Designing a minibinder against a Gemmobacter FG-GAP repeat protein

The target is an FG-GAP repeat protein from Gemmobacter, or possibly one domain of it: MRLIALLCLLPCAAMAQELTEVTPSAAMATVLPPLLSEPMLFDGARVWQGDLTGDGLPDLLVQGAFSFPEGGNAWVLHHWIFAAQPGGGHLPWRRLDLPGGIETARREGGQLVLRLRSYAPNDPRCCPSRLEEMRFGLR

The starting binder has 65 residues and three helices: MIDEEEKKKIKKLLKKLKKVIEYSKKKKKKKGSSFAYYMGSKTPGFSEEDLKKYYNSLEKKLKSR

This is the structural model for those sequences.
Amino acid sequence: MRLIALLCLLPCAAMAQELTEVTPSAAMATVLPPLLSEPMLFDGARVWQGDLTGDGLPDLLVQGAFSFPEGGNAWVLHHWIFAAQPGGGHLPWRRLDLPGGIETARREGGQLVLRLRSYAPNDPRCCPSRLEEMRFGLR
Amino acid sequence: MIDEEEKKKIKKLLKKLKKVIEYSKKKKKKKGSSFAYYMGSKTPGFSEEDLKKYYNSLEKKLKSR
Repeated sequence: MRLIALLCLLPCAAMAQELTEVTPSAAMATVLPPLLSEPMLFDGARVWQGDLTGDGLPDLLVQGAFSFPEGGNAWVLHHWIFAAQPGGGHLPWRRLDLPGGIETARREGGQLVLRLRSYAPNDPRCCPSRLEEMRFGLR
Repeated sequence: MIDEEEKKKIKKLLKKLKKVIEYSKKKKKKKGSSFAYYMGSKTPGFSEEDLKKYYNSLEKKLKSR
């Protein structure tokens, strides 16, 4: 049984690297200006961290939730990638147009792979049932 | 030292940020399960304390000489 053990030694060059969801902090506040420029009122955010620009610095994938000032139950999501700067902070790098909310995010080679959750036509508000995967080039 | 265009941007940002902080205070009374499910997290982004810290830092920039 010494014939072929090389298969276990080969690295998985296409191995998925999960982006880590992080709790926003004051140190990430530099992402707020573009979010605060939206017409609807900023209502909260989820943030994932990982190298998306290929420079080895941890970038931010940001999902912002926005609502009406009157306190209605409607929310709109907007998505950005912010590039980490060598001197600190993050600058807007790319805006994404997504049909739903991010459940998971991972990098596979030069692609960002998102698993998205969204509403089907007759879903109740509590319970969006659509799940889909989208891929974006990161060049 | 910041120029007049940057001062205008900071003033506009402070105004919007103040509204967000006030809305965050009012909204806490009416948390719904559908918000938590749709966002996929029980923790909202940026705490009120973090937003206030950012507000104060911008005010300092506006008043620096």

The site combines a largely nonpolar helical stretch (target Ala26 to Ser37), strands bearing Phe42, Asp43, Trp75 and Arg117, and neighboring loops. All structures and binding effects here are computed, not measured. Each variant edits the binder and is compared with the baseline, the best design so far.

1. Would Tyr37→Lys, at a second-helix position with no steady target contact, hurt the binder's grip? Yes, it is predicted to weaken binding. No reliable pose emerges, so contacts cannot explain the loss, and the baseline stays.

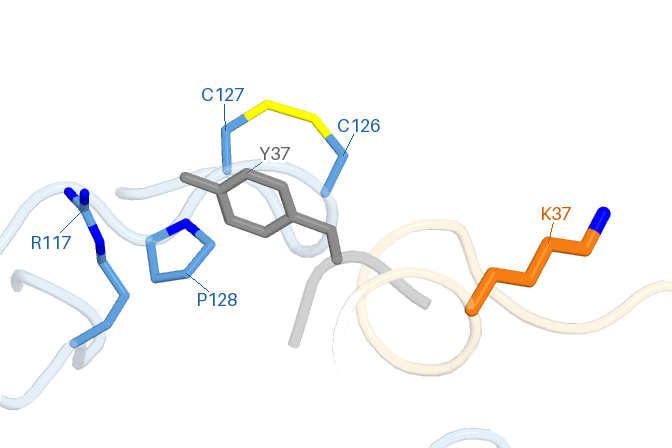
Tyr37→Lys is overlaid on the earlier pose near target Arg117 and Pro128, with the old side chain gray, the new one orange and target residues blue. These views use one predicted model apiece and draw its polar contacts as dashes; some don't hold up in repeat predictions, and the text doesn't count them.

2. Might the variant with Leu17→Tyr, Tyr37→Lys, Met39→Leu and Phe46→Leu be expected to bind more poorly? Binder Leu17 touches target Leu36, Met39's backbone bonds to target Arg46, and Phe46 nestles among target Met28, Val31, Leu32 and Phe42. Yes, much poorer binding is expected. The pose is uncertain, though shrinking Phe46 may leave its pocket underfilled. The edits are dropped.

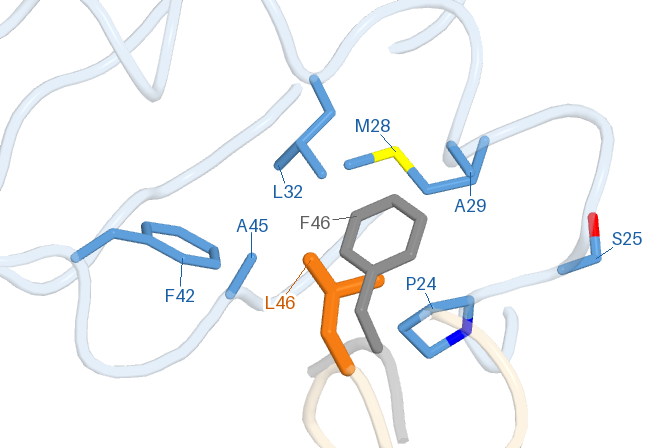
Phe46→Leu is shown with target Met28, Leu32 and Phe42.

3. Do Leu13→Met, Tyr37→Trp, Met39→Leu and Pro44→Arg push predicted affinity up or down? Binder Leu13 rests on target Pro33 and Leu36, and Pro44 grazes target Ala45; positions 37 and 39 start as before. Down, by prediction. With no dependable pose, the cause is unclear, and the baseline stands.

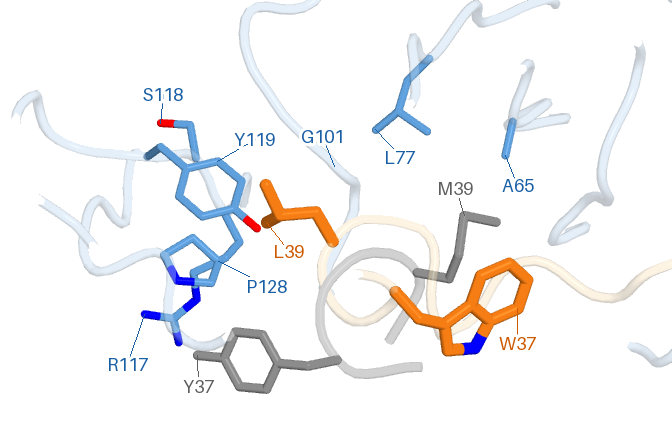
Met39→Leu and Tyr37→Trp are overlaid on the earlier pose near target Ala65, Leu77 and Arg117.

4. Would Ser34→Gln, replacing a second-helix residue that only brushes target Trp75 and Cys126, hurt the grip? No, it is predicted to improve it. Glutamine lies against target Trp75 and Tyr119 and hydrogen-bonds to Trp75's backbone, so its longer reach probably helps. This becomes the baseline.

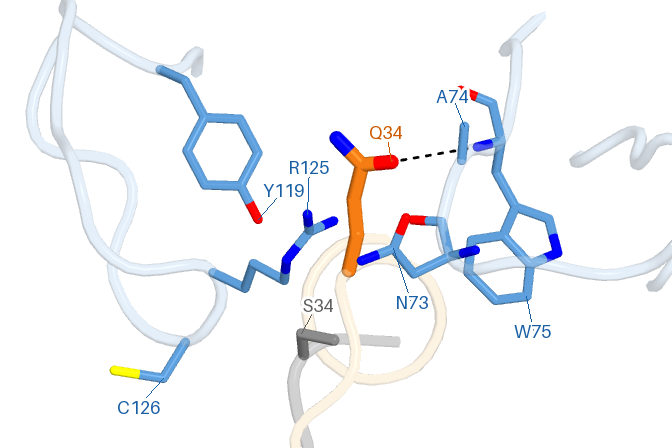
Ser34→Gln is shown with target Trp75, Tyr119 and Cys126.

5. Might the variant with Leu13→Met, Lys16→Ala, Lys27→Arg and Phe46→Tyr be predicted to bind more poorly? Binder Leu13 and Lys16 touch target Leu36, Lys16 also bonds to target backbone, Lys27 skims target Asp43, and Phe46 fills its pocket. Yes, far poorer binding is expected, and the edits are discarded. No pose is trustworthy, but losing lysine's bonds or burying a hydroxyl could be costly.

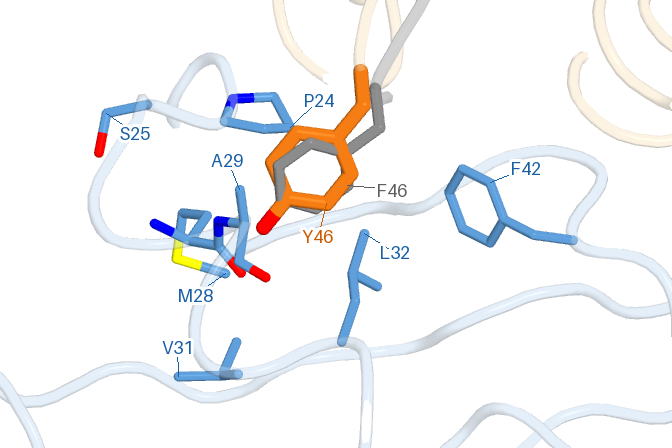
Phe46→Tyr is shown with target Met28, Val31, Leu32 and Phe42.

6. Which way do Tyr23→Arg and Asp50→Phe move computed affinity? First-helix Tyr23 touches target Leu41 and Ser67, while third-helix Asp50 touches target Ser25. Sharply up, in the model. Arginine hydrogen-bonds to target Ser67 and the Phe68 backbone, and phenylalanine spreads across target Pro24, Ser25, Ala26, Ala29 and Leu32. Covering this mostly nonpolar patch plausibly helps, though neither edit is isolated. Both join the baseline.

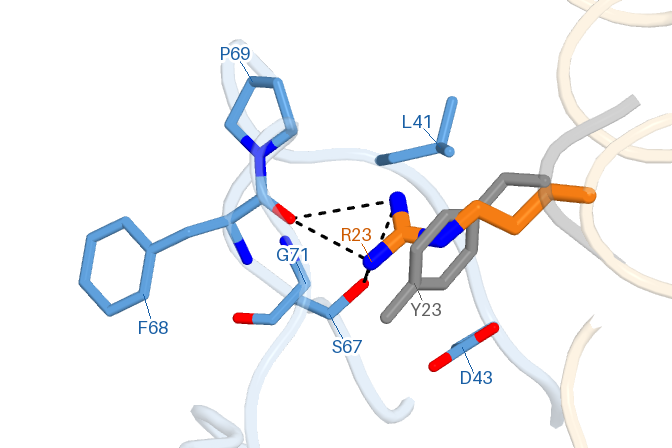
Tyr23→Arg is shown with target Leu41, Ser67 and Phe68.

7. Would Ser24→Met with Lys27→Arg hurt the grip? In the first helix, Ser24 has no steady partner and Lys27 forms a salt bridge with target Asp43. No, the pair is predicted to improve it. Methionine reaches target Asp43, while arginine keeps the bridge and adds a hydrogen bond to target Ser67. Either gain could be responsible, and both edits are kept.

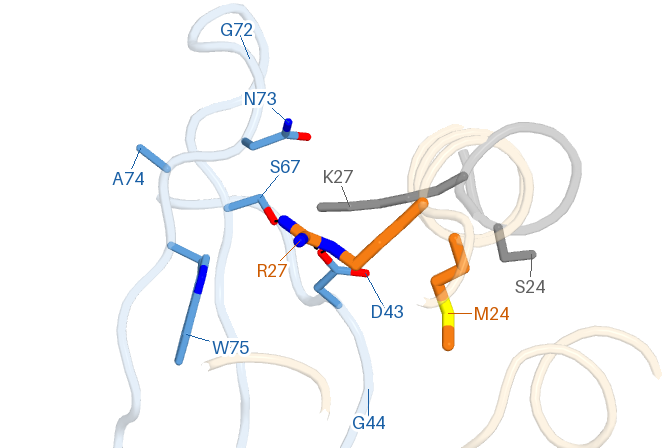
Lys27→Arg and Ser24→Met are shown with target Asp43, Ser67 and Trp75.

8. Might the variant with Met24→Val and Thr43→Asp be expected to bind more poorly? Binder Met24 leans on target Asp43, and loop residue Thr43 on target Glu21 and Val22. Yes, poorer binding is expected. Valine hardly reaches its partner, and the new aspartate loses contact, perhaps repelled by target Glu21. Neither is kept.

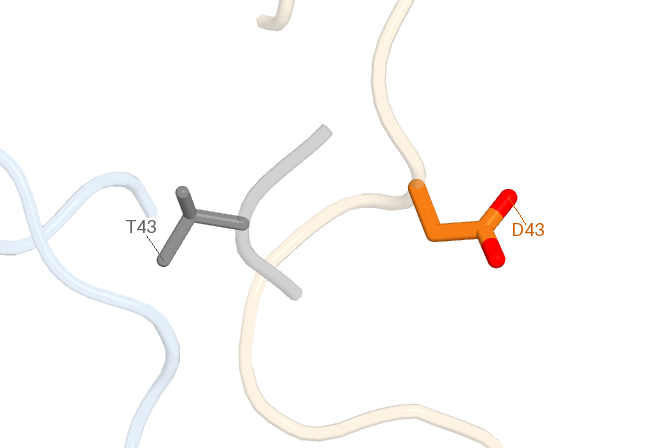
Thr43→Asp is shown with the old binder overlaid on the new pose and no target residue close enough to draw.

9. Do Gly32→Leu and Phe35→Met raise or lower modelled affinity? Binder Gly32 shares a backbone hydrogen bond with target Cys126, and Phe35 sits against target Asp43, Ala65 and Trp75. They are predicted to lower it. Leucine finds no steady partner and methionine loses target Ala65, suggesting contacts given up without replacement. The baseline stays.

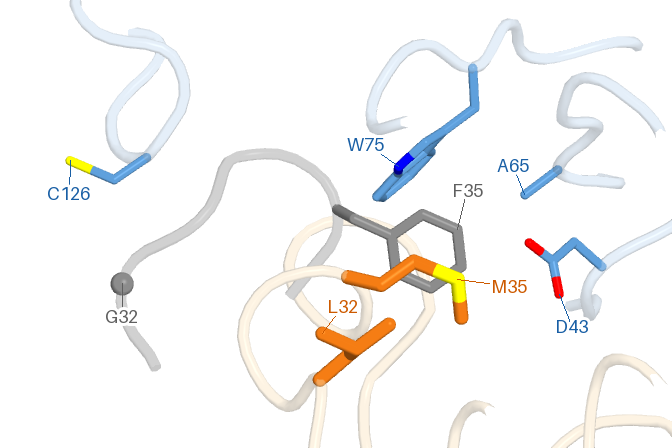
Phe35→Met and Gly32→Leu are shown with target Ala65, Trp75 and Cys126.

10. Would Met39→Lys with Phe46→Tyr hurt the grip? Binder Met39 now touches target Ala45 and Ala65, while Phe46 occupies its pocket and bonds to target Ala45's backbone. Yes, predicted binding weakens greatly, so both are dropped. Lysine loses contact; tyrosine stays in the pocket but trades the Ala45 bond for one to target Met28's backbone. Both sites may prefer less polar side chains.

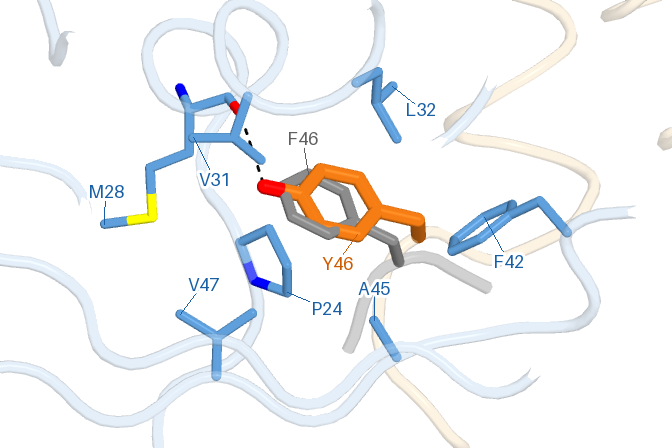
Phe46→Tyr is shown with target Met28, Phe42 and Ala45.

11. Might the variant with Ser41→His and Phe50→His be predicted to bind more poorly? Loop residue Ser41 hydrogen-bonds to target Glu21 and touches target Arg46, while Phe50 covers the helical patch. Yes, much poorer binding is expected. Binder His41 loses those partners, and His50 bonds to target Pro24's backbone but leaves target Ala26, Ala29 and Leu32. Either loss could matter, and the baseline stands.

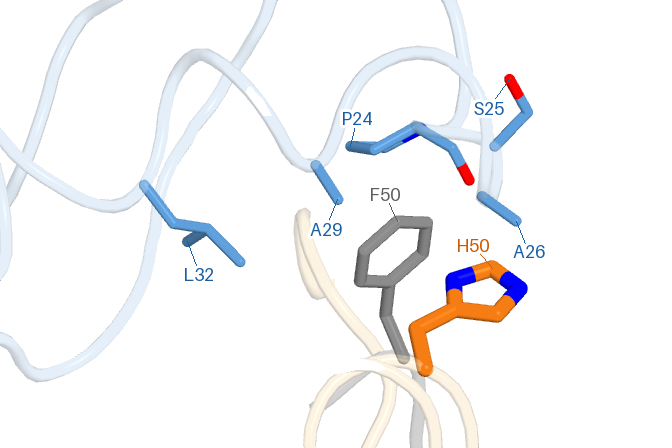
Phe50→His is shown with target Pro24, Ala29 and Leu32.

12. Where do Val20→Ala, Gly32→Asp, Ser33→Pro and Ser47→Asn take computed affinity? Binder Val20 touches target Leu36, Leu41 and Phe42, Gly32 bonds to target Cys126, Ser33 grazes target Arg125, and Ser47 has no steady partner. Up, by prediction. Aspartate forms a salt bridge with target Arg125 and a hydrogen bond with target Trp75, and proline rests on target Arg125 and Cys126. Alanine retains only target Phe42, and asparagine stays free. The gains around Arg125 may explain the result, and the whole set enters the baseline.

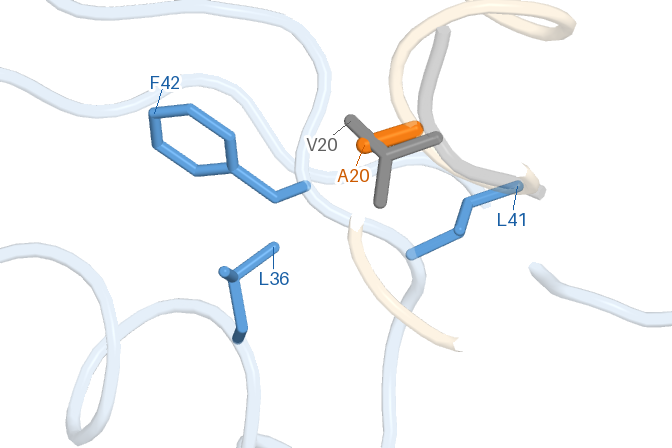
Val20→Ala is shown with target Leu36, Leu41 and Phe42.

13. Would Arg27→Tyr with Pro44→Asp hurt the grip? Binder Arg27 engages target Asp43 and Ser67, and Pro44's backbone bonds to target Thr23. Yes, modelled binding weakens. Tyrosine makes no lasting contact and aspartate only skims the target loop. The lost salt bridge and backbone bond are likely causes, and neither edit is kept.

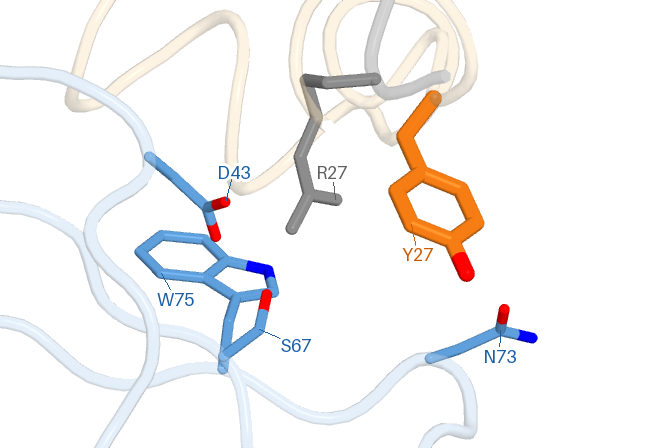
Arg27→Tyr is shown with target Asp43 and Ser67.

14. Might the variant with Arg23→Asp and Lys30→Met be expected to bind more poorly? Binder Arg23 now forms a salt bridge with target Asp43, and loop residue Lys30 touches target Asn73. No, predicted binding is similar. Methionine keeps that contact, while aspartate bonds to target Ser67 despite the like charge on target Asp43. Binder Arg27 now also rests against target Asp43 and may compensate. The baseline is unchanged.

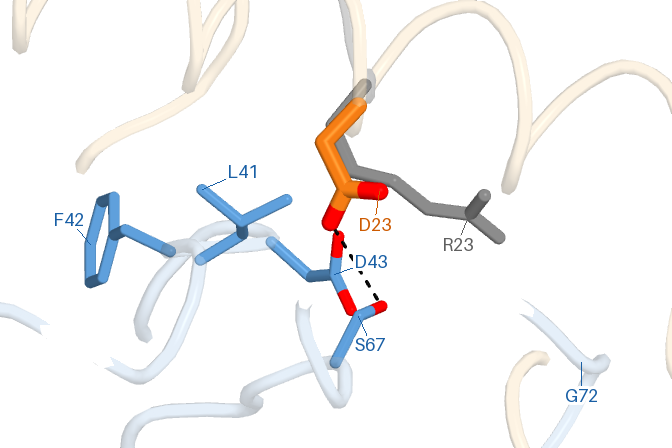
Arg23→Asp is shown with target Leu41, Asp43 and Ser67.

15. Do Phe46→Trp and Phe50→Ile, replacing the rings in the pocket and on the helical patch, push modelled affinity up or down? Neither direction, the prediction suggests. Tryptophan keeps the backbone bond to target Ala45 and extends to target Ala29, while isoleucine touches only target Thr23. The larger ring may offset the lost coverage. The baseline stays.

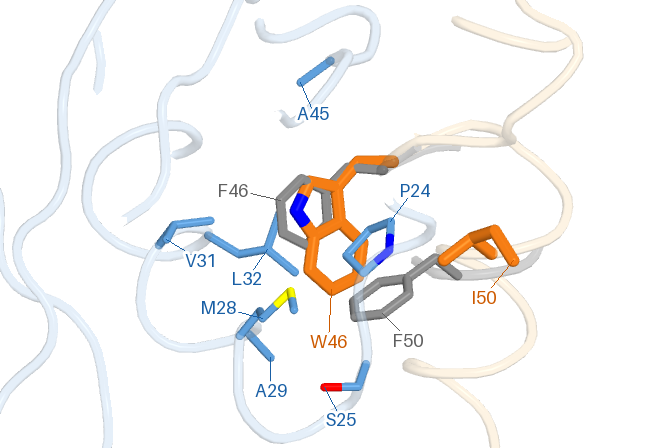
Phe46→Trp and Phe50→Ile are shown with target Met28, Ala29 and Leu32.

16. Would Met39→Lys alone, changing the residue against target Ala45 and Ala65, hurt the grip? Yes, it is expected to weaken binding. Lysine gains a salt bridge with target Asp43, but binder Arg23 loses its own. The new bridge apparently fails to repay the lost nonpolar packing, and methionine stays.

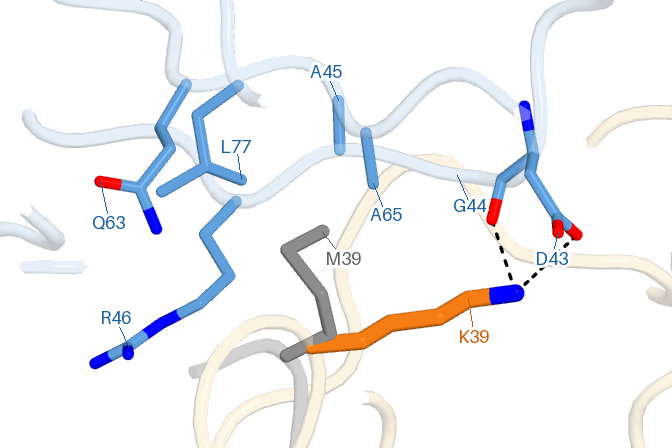
Met39→Lys is shown with target Asp43, Ala45 and Ala65.

17. Might the variant with Leu13→Val and Tyr38→Leu be predicted to bind more poorly? Binder Leu13 touches target Pro33 and Leu36, and second-helix Tyr38 lies among target Trp75, Leu77, Arg117 and Tyr119. No, similar binding is expected. Valine keeps only target Pro33, while leucine keeps target Trp75 and its backbone bonds to target Arg46 and Gln63. Binder Met39 reaches target Gln63 and Leu77, perhaps compensating. The baseline holds.

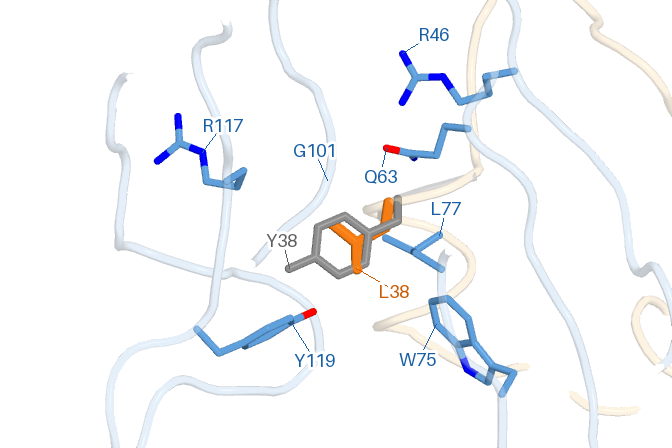
Tyr38→Leu is shown with target Trp75, Leu77 and Arg117.

The best design is variant 12, which also carries the edits of variants 4, 6 and 7. It has a confidently modelled interface and is predicted to bind far better than the start: MIDEEEKKKIKKLLKKLKKAIERMKKRKKKKDPQFAYYMGSKTPGFNEEFLKKYYNSLEKKLKSR

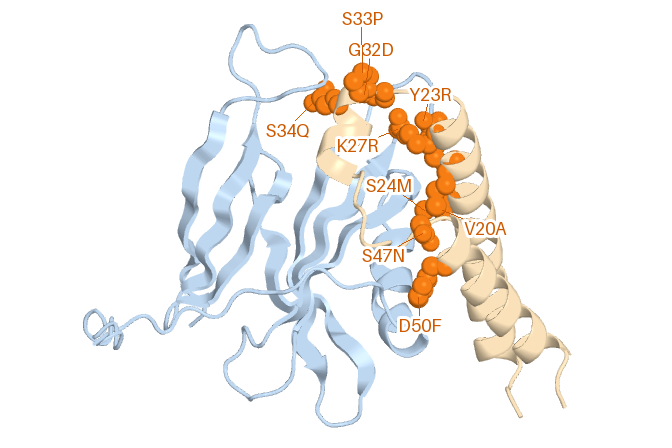
The final complex shows the target in pale blue, the binder in pale orange and side chains changed from the start as orange spheres.

What does this target want from a binder? The predictions favor large nonpolar side chains at binder positions 46 and 50, covering the target surface around Met28, Ala29, Leu32 and Phe42. Phenylalanine suits both, and tryptophan with isoleucine is tolerated. They also favor methionine at 39 and glutamine at 34, two preferences supported by single edits.

Evidence from grouped edits favors Met24 and Arg27 facing target Asp43, Asp32 and Pro33 facing target Arg125, Phe35 against target Trp75, and retaining the loop contacts of Ser41, Thr43 and Pro44. Binder positions 13, 23, 30 and 38 appear more forgiving.

The predictions argue against lysine at binder position 37 or 39 and, less directly, against tyrosine or leucine at 46, histidine at 41 or 50, and removing the positive charge at 27. A new polar bond does not reliably make up for lost nonpolar contact.